Q: A phenylalanine sits among glutamates and lysines on one helix of this target. What is the protein?

A: An HTH MarR-type domain-containing protein from a Marinimicrobia bacterium, or possibly one domain of it. Every structure and binding outcome here is computed, not measured.

Q: The target reads: MYITNMQYSEFLFQLFFNLKALYQKNLNIPNISFQQALTLAIIDESGLKMSRLSKMLGIDNSTTTRLIDGLEKKGLVRRRRDDFDSRSLKVFLTNDGEKIYTSIELQLEEISFEIEKQLNKKNREQIVEAGIALNWALSKKLYK

The starting antibody Fv, with heavy (HC) and light (LC) chains, reads: VH: DVQLKQSGPGLVQPSQSLSITCTVSGFSFFFLTIHWVRQSPGKGLEWLGVIRSRSTTYYNAAFISRLTISKDNSKSQVFFKMNSLQANDTGIYYCGRKIYKYGIAYWGQGTSVTVSS VL: DIQMTQTTSSLSASLGDRVTISCRASQDIDNNLNWYQQKPDGTVKLLIYYTDILQSGVPSRFSGSGSGTDYSLTISNLEQEDIATYFCQQSKLYPFTFGGGTKLEIK

Predicted complex (target, then binder):
């Protein structure tokens, strides 16, 4: 079986869809959509500004507000004015939100472990090295 | 490259507190779980406790009354503090990074602690 | 608490030998068993996790096996650099616990 001469565009898109499908299939939180689970997973312990949340999710401010409205209605998040800038709102997890976060964290770790089990030792080492370089490049494009 | 660097005093007088800082580099602090383990001549390797990514802590019951683990995400630092040290607390104290079902894959260099009589 | 027992505290073997180190848990740990190598200078390194998965950078002469309560570490074709103490550790339930260690020496 050959995997030779794969273009970066093919590689990146195939990797994205495979990861997306795996997370959607295996990240299973009752009454929580996949997008809601991703949103809960990125809210920092010290809170996250609404504008930063939009940027990290890659969606606009109105969509972010609607997502947070839904999560607040479920009692999983709350909004509070920033201690250092009263004009901006930060989003925090509630106690129930923290329980859901813990479940998400464990499920993400399990998915990663199951992927690693499918790889031989040589490939695991090579993928980690390459993955660090790839993540650095992705971060540069996302946050510049 | 992931590294855990430990700092703190190596010589402690009885009844004093031990403080060790574990600085994590080469990795995102997201989902970071740090375990603490010590090795003593009398008891070998002992797991002391863990701090998870959301600052939730679990302690070995033998140490819970005098051990505090905390962290500062902005500095990528985890803090270990143990009070009321006695001679049998002499040993090497390690911080280590463990991910779910993985072992402790990344170890600090260790902090040799001697509790003088 | 789950007790971990390594009944052999030290072993002597020759270069090129095949060595097996045993570890037993006081209850079923569902393959949540890790192996560590501690060199004489105190450096600790993960060798194997989840019973039989080799950690990155570990030579293939190391292997693990077992299930339930009984686990083992095998070193084939023993080399000088393998002089160390080997510890098993369960990670199923807090508090995580270690075996007493097996010191490996080369004749």
């Amino acid at each position: 079986m050959y995997i030779t001469n794969m273009q970066y565009s093919e590689f990146l898109f195939q990797l994205f869809f495979n990861l997306k499908a795996l997370y959607q299939k295996n990240l299973n939180i009752p009454n929580i959509s996949f997008q809601q689970a991703l949103t809960l997973a990125i809210i920092d312990e010290s809170g996250l500004k609404m504008s930063r949340l939009s940027k990290m999710l890659g969606i606009d401010n109105s969509t972010t507000t609607r997502l947070i409205d839904g999560l607040e209605k479920k009692g999983l998040v709350r909004r509070r004015r920033d201690d250092f800038d009263s004009r901006s709102l930060k989003v925090f997890l509630t106690n129930d939100g923290e329980k859901i976060y813990t479940s998400i964290e464990l499920q993400l770790e399990e998915i990663s472990f199951e992927i690693e089990k499918q790889l031989n030792k040589k490939n695991r080492e090579q993928i980690v090295e390459a993955g660090i370089a790839l993540n650095w490049a992705l971060s540069k494009k996302l946050y510049k | 490259d992931v590294q855990l660097k430990q700092s703190g005093p190596g010589l402690v007088q009885p009844s004093q507190s031990l403080s060790i800082t574990c600085t994590v580099s080469g990795f995102s602090f997201f989902f970071l779980t740090i375990h603490w383990v010590r090795q003593s001549p009398g008891k070998g390797l002992e797991w002391l406790g863990v701090i998870r990514s959301r600052s939730t802590t679990y302690y070995n019951a033998a140490f819970i009354s005098r051990l505090t683990i905390s962290k500062d995400n902005s500095k990528s630092q985890v803090f270990f503090k143990m009070n009321s040290l006695q001679a049998n607390d002499t040993g090497i104290y390690y911080c280590g990074r463990k991910i779910y079902k993985y072992g402790i894959a990344y170890w600090g260099q260790g902090t040799s602690v001697t509790v003088s009589s | 608490d789950i007790q971990m027992t390594q009944t052999t505290s030290s072993l002597s073997a020759s270069l090129g030998d095949r060595v097996t180190i045993s570890c037993r848990a006081s209850q079923d740990i569902d393959n949540n068993l890790n192996w560590y190598q501690q060199k004489p200078d105190g450096t600790v390194k993960l060798l194997i996790y989840y019973t039989d998965i080799l950690q990155s950078g570990v030579p293939s002469r190391f292997s693990g096996s077992g299930s339930g309560t009984d686990y083992s570490l095998t070193i084939s074709n023993l080399e000088q650099e393998d002089i160390a103490t080997y510890f098993c550790q369960q990670s199923k339930l807090y508090p995580f616990t270690f075996g007493g260690g097996t010191k490996l020496e080369i004749k």

How are residues numbered?

A: Sequentially along each chain. Binder residues carry HC or LC; the others are the target's.

Q: The start has no reliable docking position, so its contacts are unknown. True or false: HC K101Y + LC L54E weakens binding.

A: True, as predicted. The pose stays uncertain, so contacts offer no explanation.

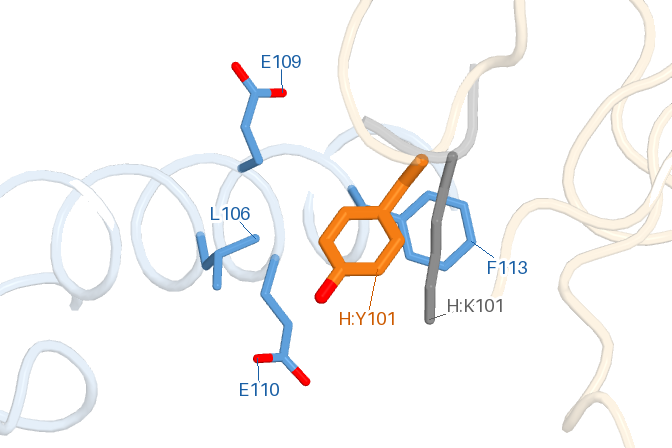
HC K101Y near Leu106, Glu109, Glu110 and Phe113, with the old side chain gray, the new orange and target residues blue. Only one of the repeated predictions is pictured each time, with dashes for its possible hydrogen bonds; the text goes by what most predictions agree on, which may be fewer bonds.

Q: What's the likely effect of LC L54E alone, in CDR-L2 of that same start?

A: Likely a gain, making it the incumbent. LC Glu54 forms a salt bridge with Lys121 and a backbone hydrogen bond to Arg124, so an acid seems to suit this basic patch. That implicates HC K101Y in the earlier loss.

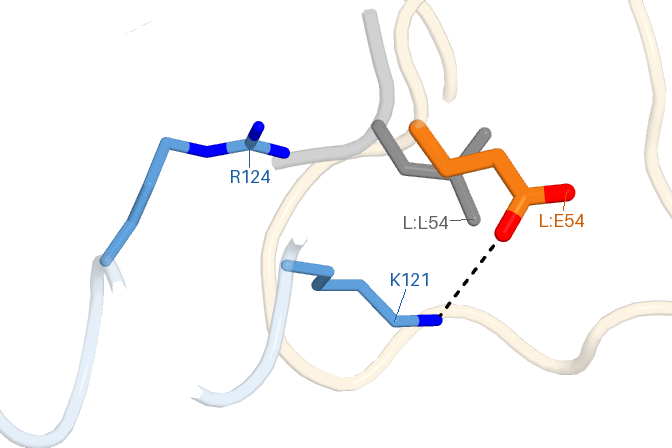
LC L54E beside Lys121 and Arg124.

Q: HC F29H + L32F changes two CDR-H1 residues without lasting target contacts. Improvement or regression?

A: A predicted improvement, and both carry forward. Neither new residue engages the target, though LC Ile53 now rests against Phe113. The effect may be indirect, and neither mutation can be credited separately.

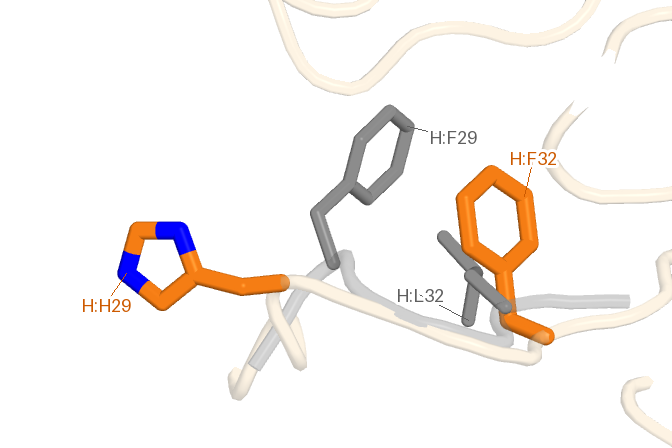
HC F29H + L32F, with no target residue close enough to draw.

Q: LC Thr51, in CDR-L2, makes no consistent target contact. How does LC T51A stack up against the incumbent?

A: Behind it in predicted binding. Alanine makes none either, leaving the loss unexplained.

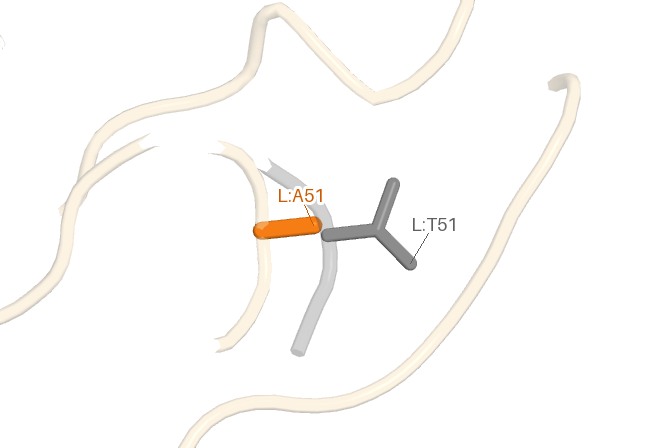
LC T51A, with no target residue in range.

Q: HC Tyr102, in CDR-H3, packs and hydrogen-bonds with Phe113 and Glu116, while LC Ile53 touches Phe113. True or false: HC Y102R + LC I53L weakens binding.

A: False; predicted binding strengthens, and both stay. HC Arg102 pairs with Glu116, and LC Leu53 keeps the Phe113 contact. HC Tyr100 gains packing against Leu106 and Phe113, and LC Tyr49 bonds to Arg124. Together these apparently outweigh two lost salt bridges, HC Lys101 to Glu110 and LC Glu54 to Lys121.

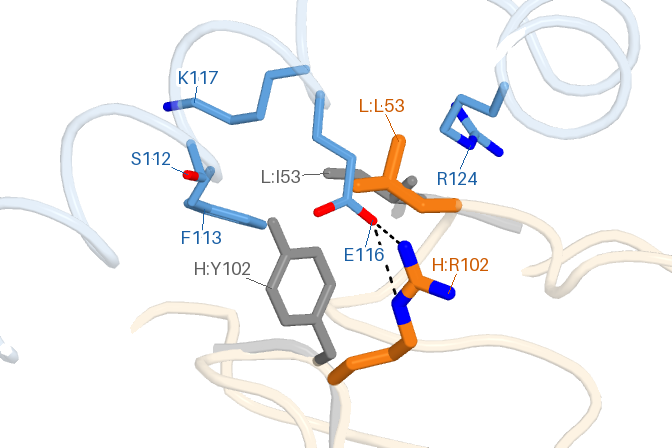
HC Y102R + LC I53L near Phe113, Glu116 and Lys117.

Q: HC Phe30 lies against Ile42, and LC Ser56 against Glu125. What's the likely effect of HC F30K + LC S56V?

A: Likely a loss. HC Lys30 trades packing for a hydrogen bond to Ile42's backbone, LC Val56 still touches Glu125, and LC Tyr49 loses its bond to Arg124. Either mutation could be responsible.

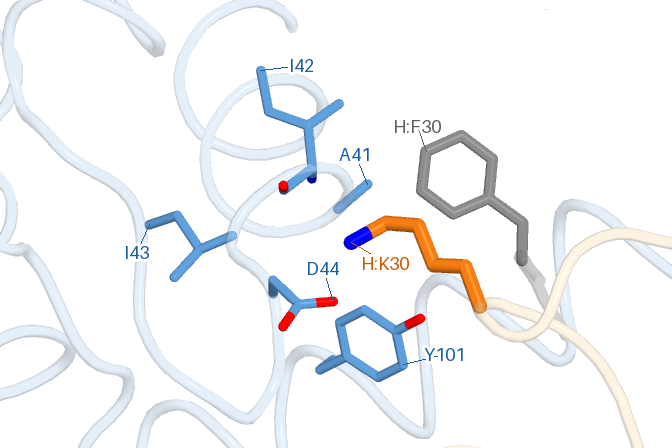
HC F30K near Ile42, Ile43 and Asp44.

Q: HC Lys101 leans on Phe113. Is HC K101R an improvement or a regression?

A: A predicted regression. Arginine keeps that contact and adds a salt bridge to Glu110, but HC Tyr100 loses Phe113. Like tyrosine earlier, a bulkier end group may fit poorly here.

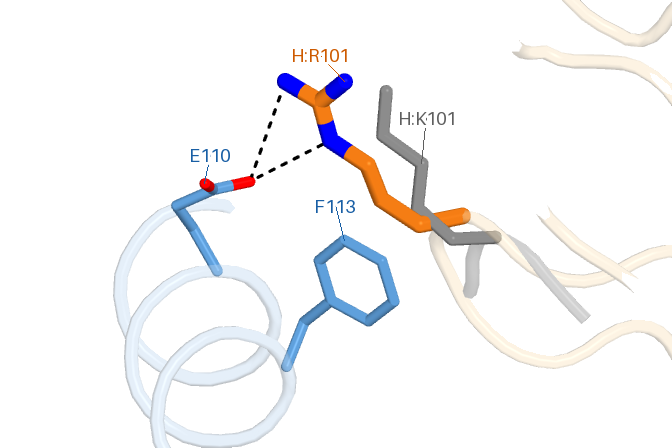
HC K101R beside Glu110 and Phe113.

Q: HC Lys98, in CDR-H3, has no persistent target contact. How does HC K98F stack up?

A: Ahead in predicted binding, so it becomes the incumbent. Phenylalanine also stays off the target. HC Arg52 gains a salt bridge to Glu109 while LC Glu54 loses one to Arg124, perhaps because a reshaped loop shifts the fit.

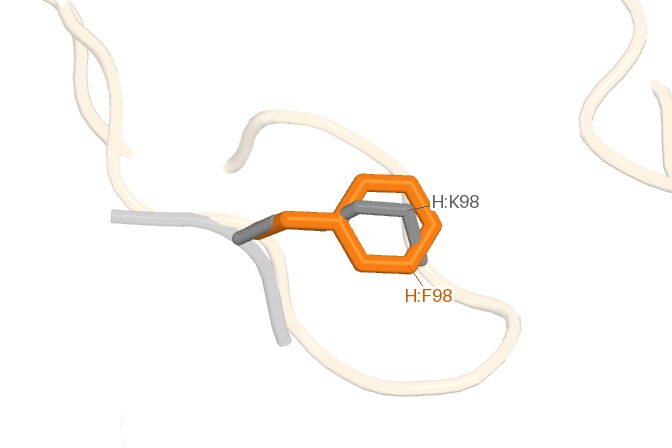
HC K98F, with no target residue near enough to show.

Q: HC Tyr100 covers Glu109, Glu110 and Phe113. True or false: HC Y100D weakens binding.

A: True, and the predicted loss is large. Aspartate only grazes the helix. Removing a broad ring and placing negative charge near glutamates probably both hurt, and new contacts with Ile42 and Arg124 elsewhere don't compensate.

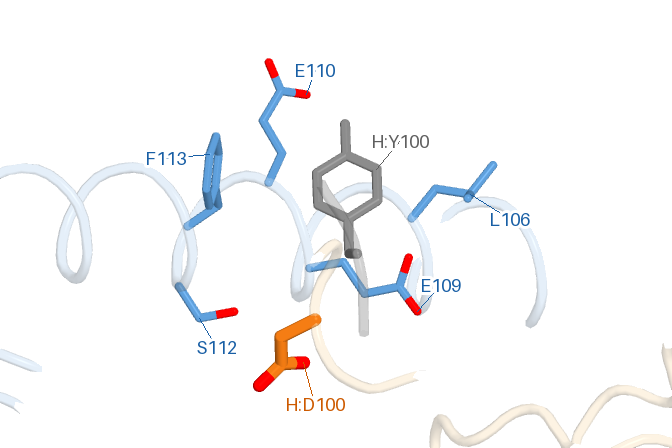
HC Y100D near Glu109, Glu110 and Phe113.

Q: HC Arg52, in CDR-H2, forms salt bridges with Glu105 and Glu109, and LC Tyr50 touches Phe113. What's the likely effect of HC R52Y + LC Y50I?

A: Likely a loss. LC Ile50 still meets Phe113, but HC Tyr52 holds neither glutamate. The missing charge is a plausible cause, though it isn't tested alone.

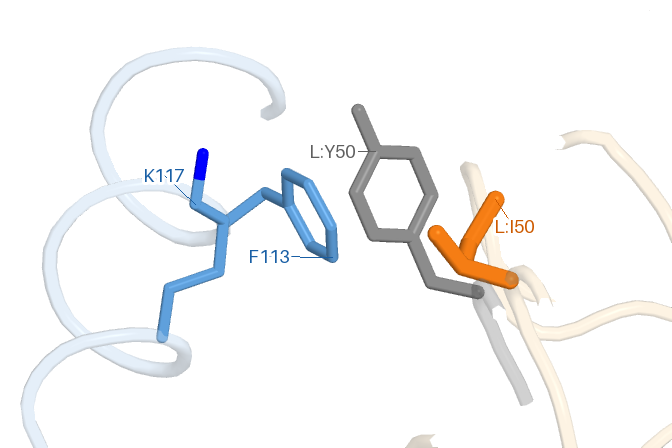
LC Y50I beside Phe113 and Lys117.

Q: HC Tyr100 and LC Leu53 both contact Phe113. Is HC Y100F + LC L53A an improvement or a regression?

A: A predicted regression. HC Phe100 keeps the tyrosine's packing, whereas LC Ala53 no longer reaches the target. LC Tyr49's packing against Glu116 and LC Glu54's bond to Arg124 also go. That points toward the shortened leucine, without clearing the missing hydroxyl.

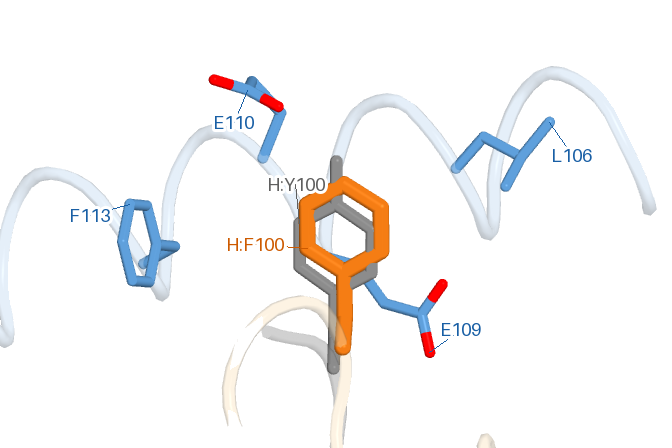
HC Y100F near Glu109, Glu110 and Phe113.

Q: HC Arg102 pairs with Glu116, and LC Glu54 contacts Lys121 and Arg124. How does HC R102Y + LC E54L, restoring both starting residues, stack up?

A: Far behind in predicted binding. HC Tyr102 still packs and hydrogen-bonds with Glu116, but without the charge pairing. LC Leu54 merely brushes the basic patch, and LC Tyr49 stops packing against Glu116. Matching charges probably matter, though their shares can't be separated.

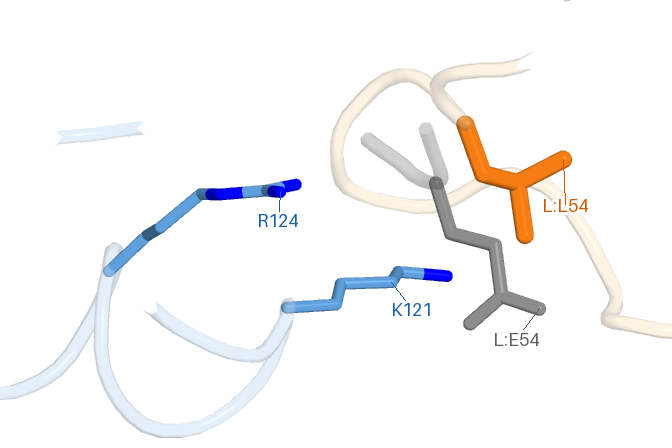
LC E54L beside Lys121 and Arg124.

Q: The framework residue LC Tyr49 packs against Glu116 and hydrogen-bonds to it and Arg124. True or false: LC Y49R weakens binding.

A: True, by prediction. Arginine forms a salt bridge with Glu116 but brings positive charge close to Arg124, and HC Tyr100 loses Phe113. A neutral, polar ring seems better suited between opposite charges.

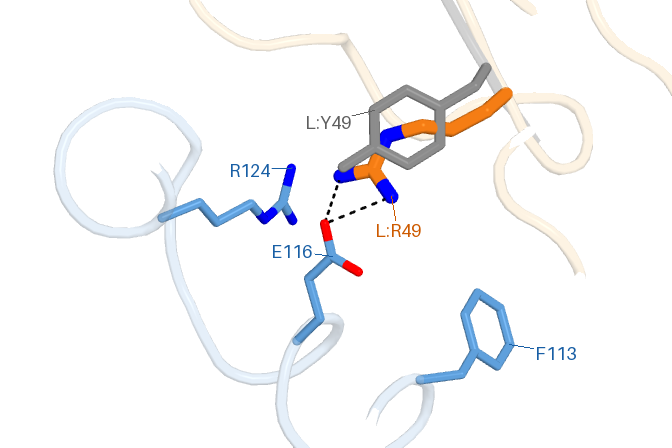
LC Y49R near Phe113, Glu116 and Arg124.

Q: LC Tyr50 rests on Phe113, and LC Ser56 hydrogen-bonds to Glu125. What's the likely effect of LC Y50K + S56I?

A: Likely a loss. LC Lys50 still touches Phe113, but HC Tyr100 no longer does. LC Ile56 lies against Arg124 and Glu125 without serine's hydrogen bond. Losing either the ring or the hydroxyl could explain it.

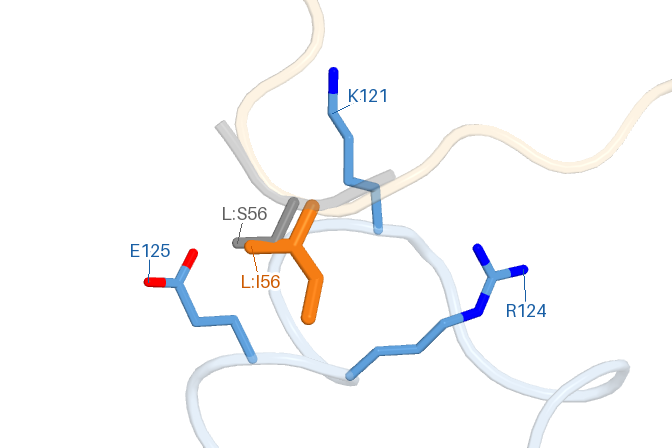
LC S56I near Lys121, Arg124 and Glu125.

Q: Which design comes out best?

A: The mutant carrying HC F29H + L32F + K98F + Y102R and LC I53L + L54E. Its predicted binding is far better than the start's, with moderate confidence in the interface. It reads: VH: DVQLKQSGPGLVQPSQSLSITCTVSGFSHFFFTIHWVRQSPGKGLEWLGVIRSRSTTYYNAAFISRLTISKDNSKSQVFFKMNSLQANDTGIYYCGRFIYKRGIAYWGQGTSVTVSS VL: DIQMTQTTSSLSASLGDRVTISCRASQDIDNNLNWYQQKPDGTVKLLIYYTDLEQSGVPSRFSGSGSGTDYSLTISNLEQEDIATYFCQQSKLYPFTFGGGTKLEIK

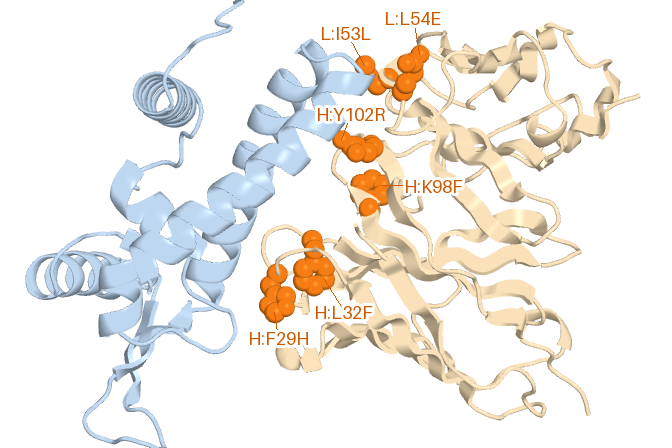
The final complex, target pale blue and binder pale orange, with side chains that differ from the start as orange spheres.

Q: What does this target want from a binder?

A: The predictions favor surrounding Phe113 with rings and hydrocarbon: HC Tyr100, the stem of HC Lys101, LC Tyr50 and LC Leu53. They favor positive charge facing the glutamates, with HC Arg52 at Glu105 and Glu109, and HC Arg102 at Glu116. HC Arg54 and HC Lys71 also pair with Glu98 and Glu45, though neither is varied.

Farther along the helix, they favor acidic LC Glu54 near Lys121 and Arg124, neutral LC Tyr49 between Glu116 and Arg124, and small, polar LC Ser56 at Glu125.

They disfavor a short acid at HC 100, positive charge at LC 49, and mutations that cost packing around Phe113, even when a new salt bridge comes in exchange.